The binder, an antibody Fv, covered the face of a yeast cytoplasmic thioredoxin around its paired cysteines. Loops and short stretches of helix there presented prolines, aromatic rings and exposed backbone. All structures and binding effects described here were computed rather than measured, and may be mistaken.

Target: MAVTQIFSLPDFNEAITQKGVVVLDFYSPICAPCEVVSPLYEKLSQKYPDAKFYKINGYEEPGSSMQASINVVWWPTFVILVDGQEQWRAKIPNPPQQFPTQELDDNLSKIFS

Starting binder: VH: EVQLQQSGPELVKPGASVKISCKASGYIFTWYYIHWVKQSHGKSLEWVGYTYPLTEKAGYNQKFKSKATLTLDNSSRTAYMELRSLTSEDSAVYYCVRDDVQKMGYPFAYWGQGTTLTVSS VL: DIKMTQSPSSMYASLGERVTITCKASQGFTIGFSWFQQKPGKSPKTLIYRASILEDGVPSRFSGSGSGQDYSLTISSLEYEDMGIYYCLQTNINSATFGAGTKLELK

This is the structural model for those sequences.
């Protein structure tokens, strides 16, 4: 599968420090915009196979500590890292916009162009 | 501005049912959870359950599952709580509350004014 | 089923005093933790969410701390307008548990 869920702080630290393009989705099971973006995020992971896509459930530990460690304060939040350096992040509003992953797609397209 | 306007006070007899309404304004109704909270004796607070207008799902605190039915009318932006088989123990102030769940664990952000229910023979 | 022990149930304090109210959860895991103030005849009002984040418009004399099972709300210097009932709340998936409340009165 293209999207990997992170369940531990060591795996999180490894994911955010690795070389290459890393995408994070900080989500919650009680957040309806998160459910809307989930299948779209999966499609993007297939569109950009050279990026590593992760998701973190922030409504439980240790996901809550992971999101705090990089100052994520909103669900859903997308983050792009390149070679361990954050390049971009965005919050998805409630209600979500018509194409709620479009900005993520645009940023990934620019990175791989 | 987010507003939740509840129906007025109710005086009912034991064994009856009552339906309390909560009309929302100032936001897009379908995308936010509405919770219900019971306040007994002016102090004790208990979560009753929620409705989610987008999916029309409801969820309940197990303690209230046989007592309360939570429904919606999306066209009128109104949430309802029906309480059945009323006893004096159901006398309380009941609140509807809108979430702000995207701020990570802030589900009880905006409160209605409350509806006083008195069950008396 | 999480049980919440809020202490004290009531208290008297003087203007300018430091006031601390505590809540202890029966389980050591919580996702959301909030503090509310309720004045007579009014609905509860959020003071603090996520254990330590002040809601907009809440005076800086209020602070929250804690994690796991033990949480506290502190008023650094009590003011007349701070009287009322204070509640804690712990939330998880499909559960929400309030503390029993602390009535704060001027002495």
């Amino acid at each position: 599968m293209a999207v990997t869920q992170i369940f531990s702080l060591p795996d999180f630290n490894e994911a955010i420090t690795q070389k290459g393009v890393v995408v994070l989705d900080f989500y919650s099971p009680i957040c309806a915009p998160c459910e809307v973006v989930s299948p779209l995020y999966e499609k993007l992971s297939q569109k950009y196979p050279d990026a590593k896509f992760y998701k973190i459930n922030g409504y439980e530990e240790p996901g809550s500590s992971m999101q705090a460690s990089i100052n994520v304060v909103w669900w859903p939040t997308f983050v792009i890292l390149v070679d361990g350096q954050e390049q971009w992040r965005a919050k998805i509003p409630n209600p979500p916009q018509q194409f709620p992953t479009q900005e993520l797609d645009d940023n990934l397209s620019k990175i791989f162009s | 501005e987010v507003q939740l306007q509840q129906s007025g006070p109710e005086l009912v007899k034991p064994g009856a049912s009552v339906k309390i309404s909560c009309k929302a304004s100032g936001y897009i109704f379908t995308w936010y959870y509405i919770h219900w909270v019971k306040q007994s004796h002016g102090k004790s607070l208990e979560w009753v359950g929620y409705t989610y207008p987008l999916t029309e799902k409801a969820g309940y605190n197990q303690k209230f599952k046989s007592k309360a039915t939570l429904t919606l009318d999306n066209s009128s932006r109104t949430a309802y709580m029906e309480l059945r088989s009323l006893t004096s123990e159901d006398s309380a102030v009941y609140y509807c509350v809108r979430d702000d769940v995207q701020k990570m664990g802030y589900p009880f952000a905006y409160w209605g004014q409350g509806t006083t229910l008195t069950v008396s023979s | 089923d999480i049980k919440m022990t809020q202490s004290p149930s009531s208290m008297y304090a003087s203007l300018g005093e430091r006031v601390t109210i505590t809540c202890k959860a029966s389980q050591g895991f919580t996702i959301g933790f909030s503090w509310f103030q309720q004045k007579p005849g009014k609905s509860p009002k959020t003071l603090i969410y996520r254990a330590s984040i002040l809601e907009d418009g809440v005076p800086s004399r209020f602070s929250g701390s804690g994690s796991g099972q033990d949480y506290s709300l502190t008023i650094s210097s009590l003011e007349y307008e701070d009287m009322g009932i204070y509640y804690c709340l712990q939330t998880n998936i499909n559960s929400a548990t309030f503390g029993a409340g602390t009535k704060l009165e001027l002495k």

Residues are numbered sequentially along each chain. Binder residues are labelled heavy or light, and all others belong to the target. Each variant was compared with the template, the best design up to that point.

## Heavy Y52I + light N92R

Heavy Tyr52, in CDR-H2, rested on Ala32, while light Asn92, in CDR-L3, made a backbone hydrogen bond to Tyr59. The variant was predicted to bind more tightly and became the template.

Heavy Ile52 had no steady contact and light Arg92 only grazed Tyr59. However, heavy Tyr33 gained a hydrogen bond to the Cys31 backbone, and CDR-L1 added packing on Tyr59 and Ser64. The benefit may have been indirect, and neither swap could be credited alone.

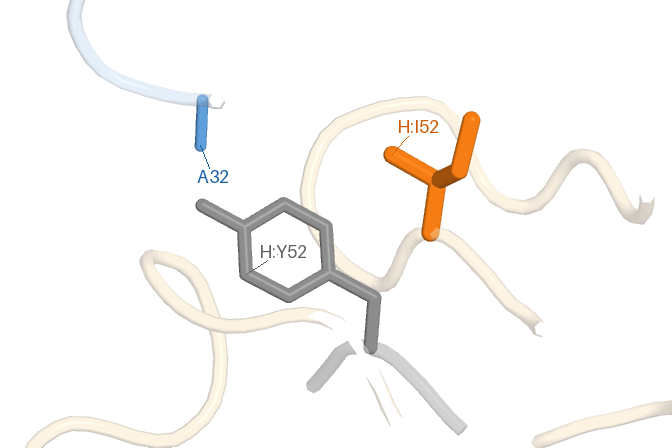
Heavy Y52I beside Ala32, with the old side chain gray, the new one orange and the target blue. In every panel, a dashed line is a polar contact in that particular model; a bond that most other predictions lack is treated as absent in the text.

## Heavy M104V

Heavy Met104, in CDR-H3, lay against Gln67, Val72, Val73, Trp74 and Trp75. The computed consequence of the swap was a loss of affinity.

Valine added a backbone hydrogen bond with Val73 but fell short of Val72. Heavy Trp31 and Tyr33 also each lost a hydrogen bond, so the cost may have arisen partly elsewhere.

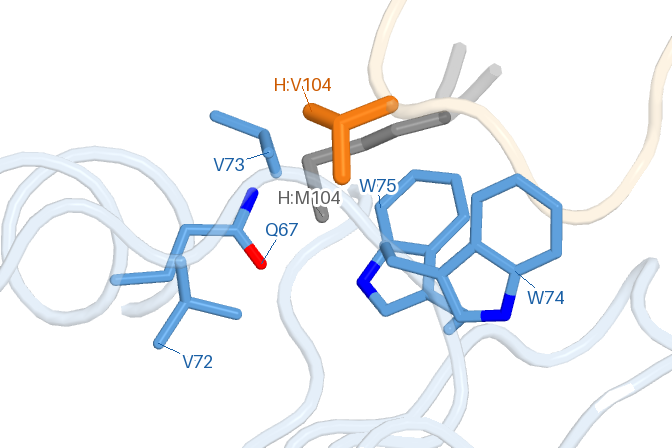
Heavy M104V with Gln67 and Val72 through Trp75.

## Heavy Y33H + L54T

Heavy Tyr33, in CDR-H1, hydrogen-bonded to the Pro29 and Cys31 backbones and packed on Ile30 and Ala32. Heavy Leu54, in CDR-H2, also touched Ala32. Predicted binding after these swaps was weaker.

Histidine kept only the Ile30 contact, and threonine made no lasting one. Uncovering Ala32 and giving up the hydrogen bonds could both have contributed.

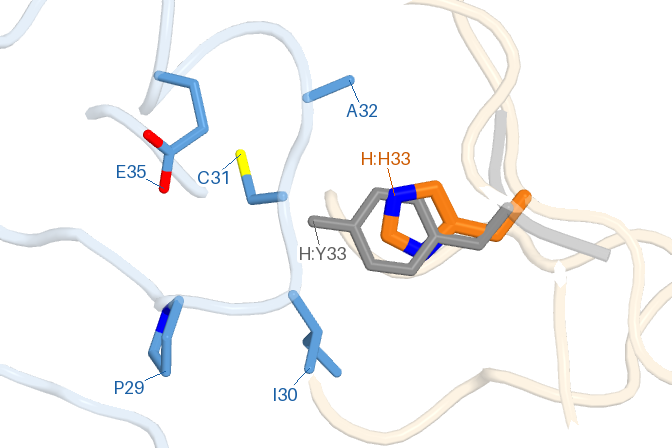
Heavy Y33H with Pro29 through Ala32 and Glu35.

## Light F29L

Light Phe29, in CDR-L1, spread across Tyr59, Glu60, Glu61 and Ser64. With leucine there, the binder appeared in the model to bind far less tightly.

No reliable pose emerged, leaving the new contacts unknown. A flat ring may have covered this patch better than a branched side chain could.

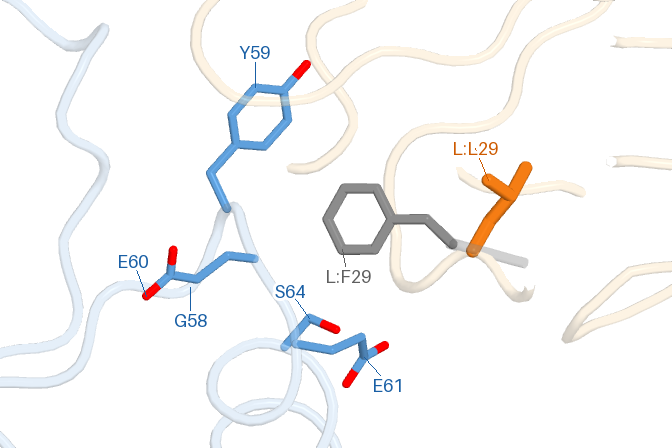
Light F29L, overlaid on the earlier pose, near Tyr59, Glu60, Glu61 and Ser64.

## Heavy Y33N + M104V

Heavy Tyr33 still lay along Pro29 through Ala32, and heavy Met104 against Gln67 and Val72 through Trp75. This pair gave a binder predicted to be tighter, which became the template.

Asparagine hydrogen-bonded to the Ile30 backbone, and valine again paired with the Val73 backbone. Heavy Ile52 now reached Ile30, and heavy Lys103 touched Trp74. Since M104V alone had been unfavorable, Y33N made the difference, at least alongside valine. Its smaller side chain perhaps let neighboring loops settle closer.

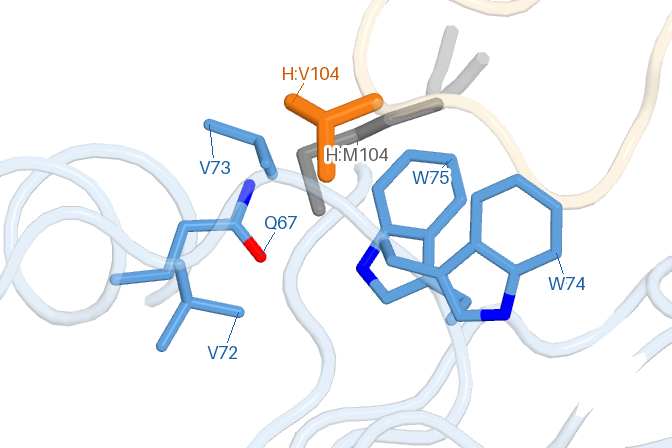
Heavy M104V, in the double variant, with Gln67 and Val72 through Trp75.

## Heavy W31Q

Heavy Trp31, in CDR-H1, covered Ala32, Pro33, Val36, Asn94, Pro95 and Pro96. The modelled result of replacing it was a large loss of affinity.

Glutamine touched only Asn94, through packing and a backbone hydrogen bond. Prolines stack well against aromatic rings, and a slender polar side chain probably could not replace the indole bridging these two target segments.

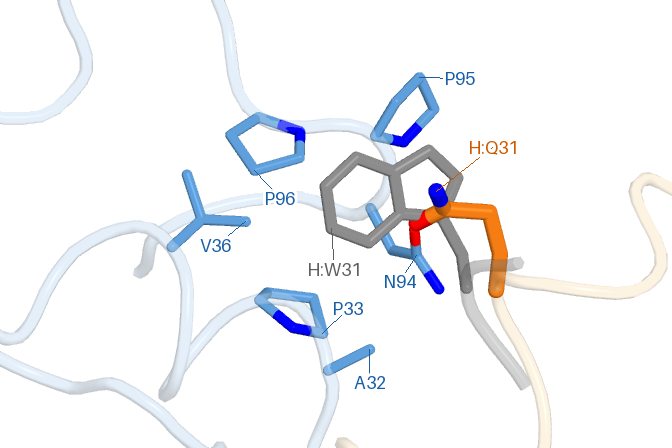
Heavy W31Q with Ala32, Pro33, Val36 and Asn94 through Pro96.

## Heavy Y50F + G105P

Heavy Tyr50, in CDR-H2, leaned on Ile30, whereas heavy Gly105, in CDR-H3, had no regular contact. Binding afterward was computed to be much weaker.

Phenylalanine still met Ile30 and proline reached Tyr59, but heavy Val104 lost Gln67. Proline may have constrained the loop unfavorably, though the missing tyrosine hydroxyl could also have mattered.

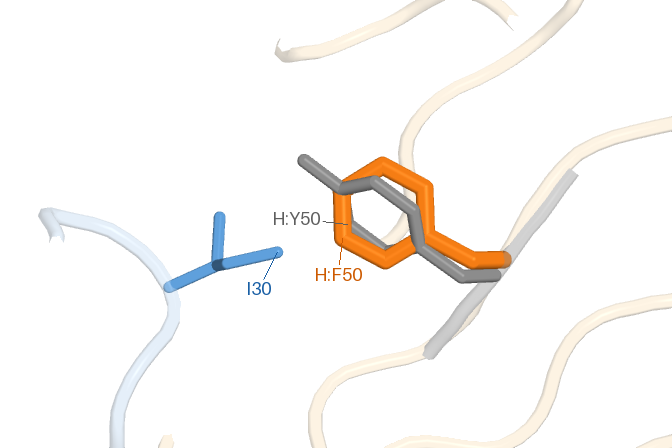
Heavy Y50F beside Ile30.

## Heavy N33A + G105L

Heavy Asn33 hydrogen-bonded to the Ile30 backbone, and heavy Gly105 stood clear of the target. With these swaps, the binder was expected to hold far less tightly.

Alanine could not make that bond, and leucine merely brushed Ser64, Gln67 and Trp75. Both replacements of the glycine thus accompanied large predicted losses, suggesting that the loop needed its flexibility, although neither was tested alone.

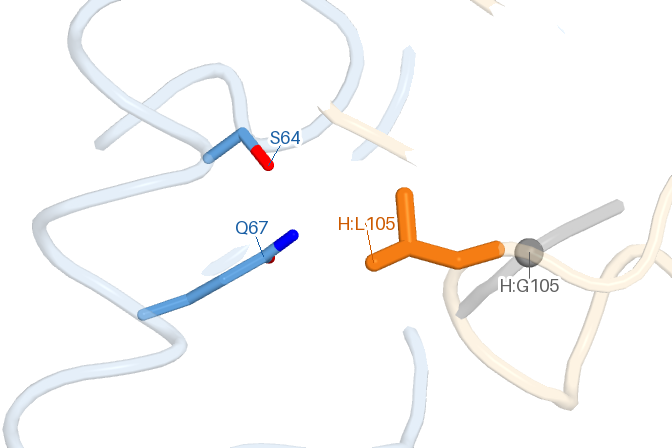
Heavy G105L near Ser64 and Gln67.

## Heavy V104S

Heavy Val104 packed on Gln67 and Val73 through Trp75, and paired with the Val73 backbone. The serine variant was predicted to bind about as tightly, and the template was retained.

Serine hydrogen-bonded to Gln67 and the backbones of Val73 and Trp74, while still touching Trp75. Polar bonds apparently compensated for the reduced nonpolar surface.

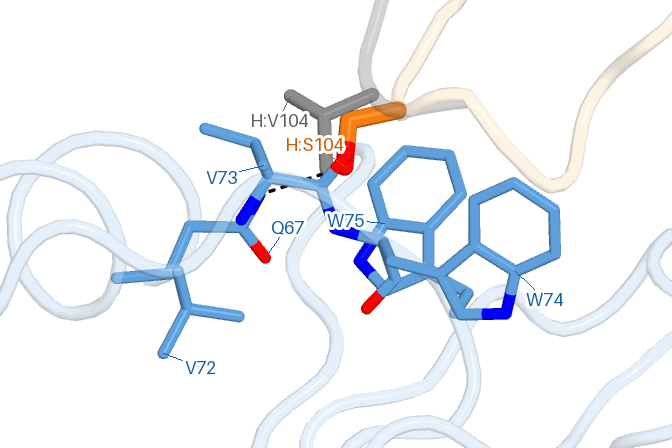
Heavy V104S with Gln67 and Val72 through Trp75.

## Heavy Q102R + light R50K

Heavy Gln102, in CDR-H3, sat among Pro33, Trp74, Trp75 and Asn94, hydrogen-bonding to Asn94 and the Trp75 and Ile92 backbones. Light Arg50, in CDR-L2, touched Val73. The computed effect was a large drop in affinity.

The variant could not be placed with confidence. A long, charged arginine may have fitted the glutamine's niche poorly, but the lysine's share remained unknown.

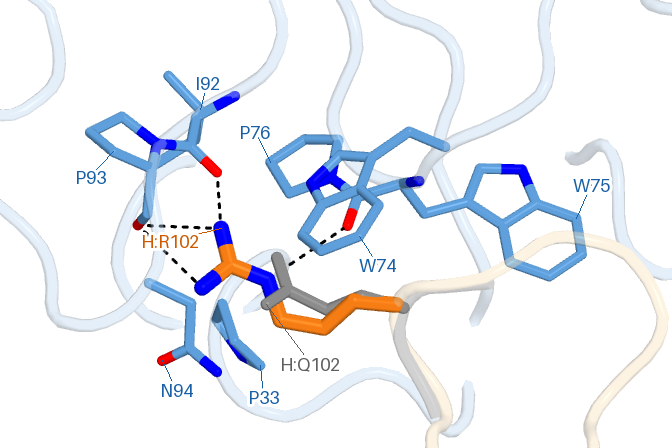
Heavy Q102R with Pro33, Trp74 through Pro76 and Ile92 through Asn94.

## Heavy Q102I

Heavy Gln102 linked Trp75, Ile92 and Asn94 through its side-chain amide. Predicted binding after this swap was weaker.

Isoleucine kept the backbone pairing with Trp75 and packed on Pro33, Trp74, Ile92, Asn94 and Pro96. That packing seemingly did not repay the loss of the amide's hydrogen bonds.

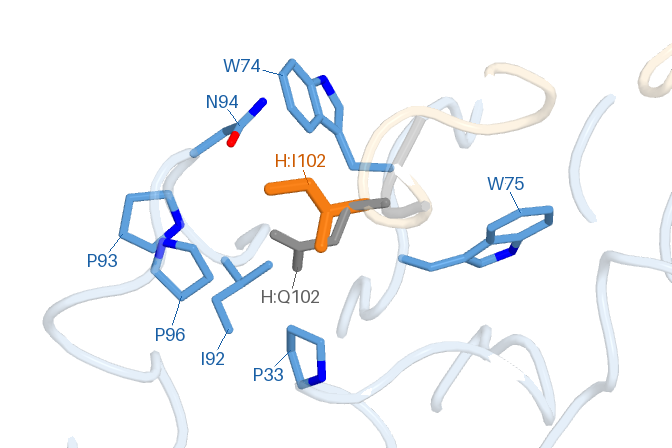
Heavy Q102I with Pro33, Trp74, Trp75, Ile92, Asn94 and Pro96.

## Heavy N33S + light I93V

Heavy Asn33 bonded to the Ile30 backbone, and light Ile93, in CDR-L3, rested on Tyr59. With both shortened, the modelled binder appeared to bind less tightly.

Valine touched Pro29, Tyr59 and Glu60, but light Ile31 lost Tyr59, and serine scarcely reached Ile30. Serine may have been too short for asparagine's bond, though the swaps were not separated.

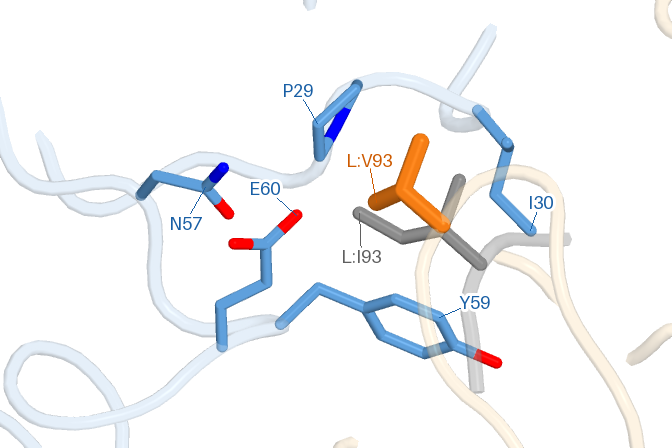
Light I93V with Pro29, Ile30, Asn57, Tyr59 and Glu60.

## Heavy V104I + light R50M

Heavy Val104 lay along Gln67 and Val73 through Trp75, with light Arg50 also against Val73. The resulting binder was predicted to be looser.

Isoleucine kept the backbone bond and traded Gln67 for Val72, while methionine made only glancing contact with Val73. Losing the arginine's packing was a plausible but unisolated cause.

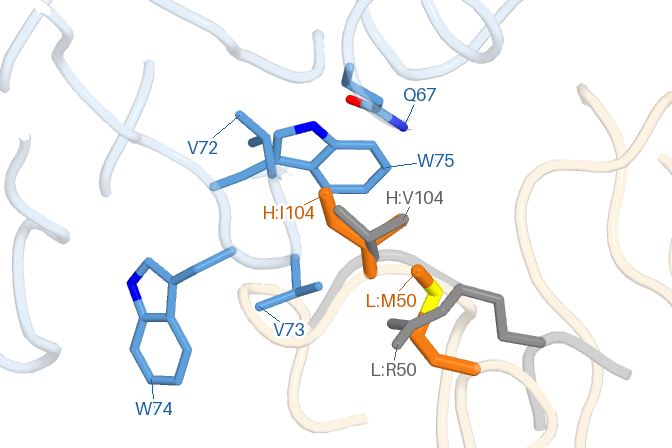
Heavy V104I + light R50M with Gln67 and Val72 through Trp75.

## Heavy Y50S + V101L

Heavy Tyr50 packed on Ile30, and heavy Val101, in CDR-H3, on Ile30 and Cys31. The predicted consequence was a steep loss of affinity.

Leucine preserved valine's contacts, but serine and heavy Ile52 both lost Ile30, and heavy Gln102 lost its bond to Asn94. The nonpolar enclosure around Ile30 had probably opened, and leucine's bulk may also have disturbed CDR-H3.

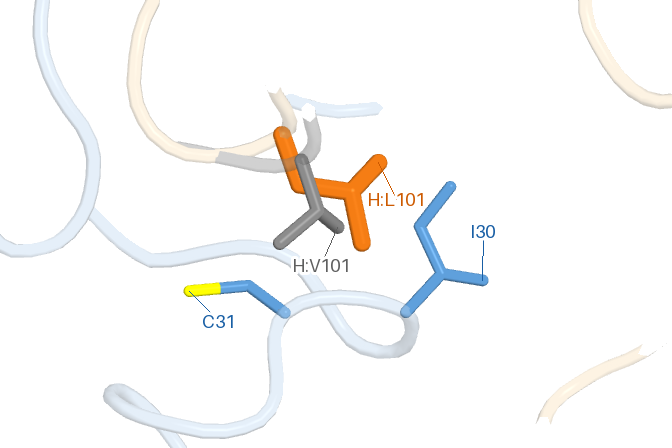
Heavy V101L beside Ile30 and Cys31.

## Heavy Q102E

The amide of heavy Gln102 bonded to Asn94 and the Trp75 and Ile92 backbones. Binding after the swap was computed to be weaker.

Glutamate kept the Trp75 backbone pairing and an Asn94 bond, but lost its side-chain bonds to the target backbone. Heavy Tyr32 also lost its bond to Asn94. A carboxylate cannot donate hydrogen bonds to carbonyls, which likely explained why a similar shape was insufficient.

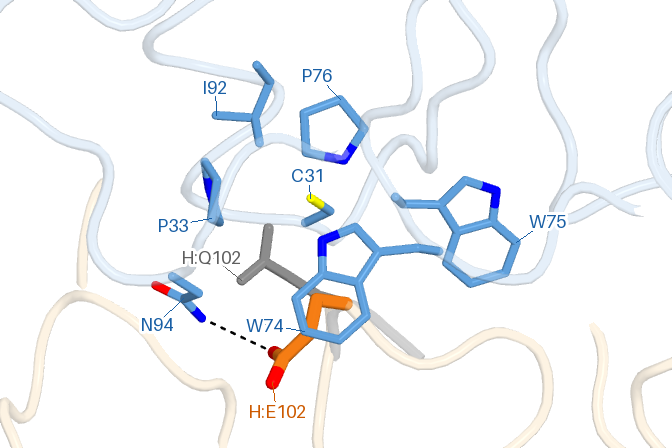
Heavy Q102E with Cys31, Pro33, Trp74, Trp75, Ile92 and Asn94.

## Heavy L54Y

Heavy Leu54 touched only Ala32. With tyrosine there, the binder appeared in the model to bind more tightly, and the swap was kept.

The ring retained Ala32 and extended to Glu35 and Val36, probably helping by covering more of that helix.

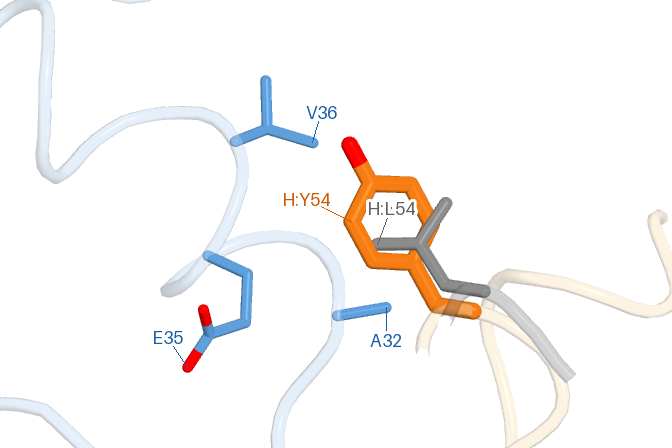
Heavy L54Y with Ala32, Glu35 and Val36.

The best design overall carried heavy Y33N + Y52I + L54Y + M104V and light N92R. It had a confidently modelled interface and was predicted to bind far more tightly than the starting binder.

Final binder: VH: EVQLQQSGPELVKPGASVKISCKASGYIFTWYNIHWVKQSHGKSLEWVGYTIPYTEKAGYNQKFKSKATLTLDNSSRTAYMELRSLTSEDSAVYYCVRDDVQKVGYPFAYWGQGTTLTVSS VL: DIKMTQSPSSMYASLGERVTITCKASQGFTIGFSWFQQKPGKSPKTLIYRASILEDGVPSRFSGSGSGQDYSLTISSLEYEDMGIYYCLQTRINSATFGAGTKLELK

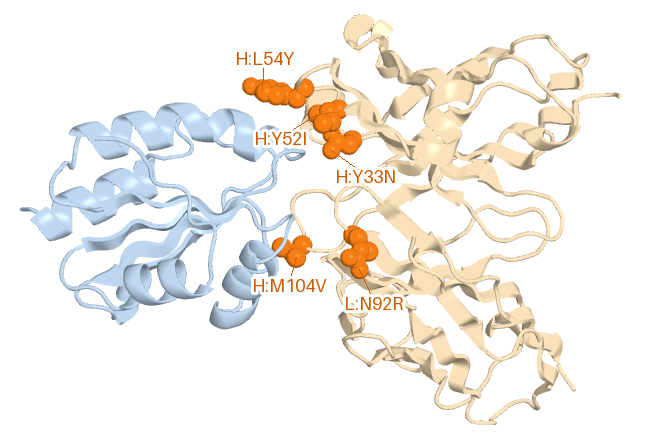
The final complex, with the target pale blue, the binder pale orange and the changed side chains as orange spheres.

The predictions favored aromatic rings on the broad patches: heavy Trp31 over the prolines, heavy Tyr54 along the Ala32 helix and light Phe29 near Tyr59, although that last contact was not steady in the final model. At heavy 102 they favored glutamine, whose neutral amide could satisfy the target backbone. Around Ile30, they favored asparagine at heavy 33 for a backbone bond, with heavy Tyr50, Ile52 and Val101 supplying packing. Heavy 104 accepted small side chains, either valine or serine.

The changes to avoid, on these predictions, were removing the ring at heavy 31 or light 29 and placing a charged or purely nonpolar side chain at heavy 102. Replacing heavy Tyr50, heavy Gly105 or light Arg50, or shortening heavy Asn33, also looked unfavorable, though only paired swaps supported that caution.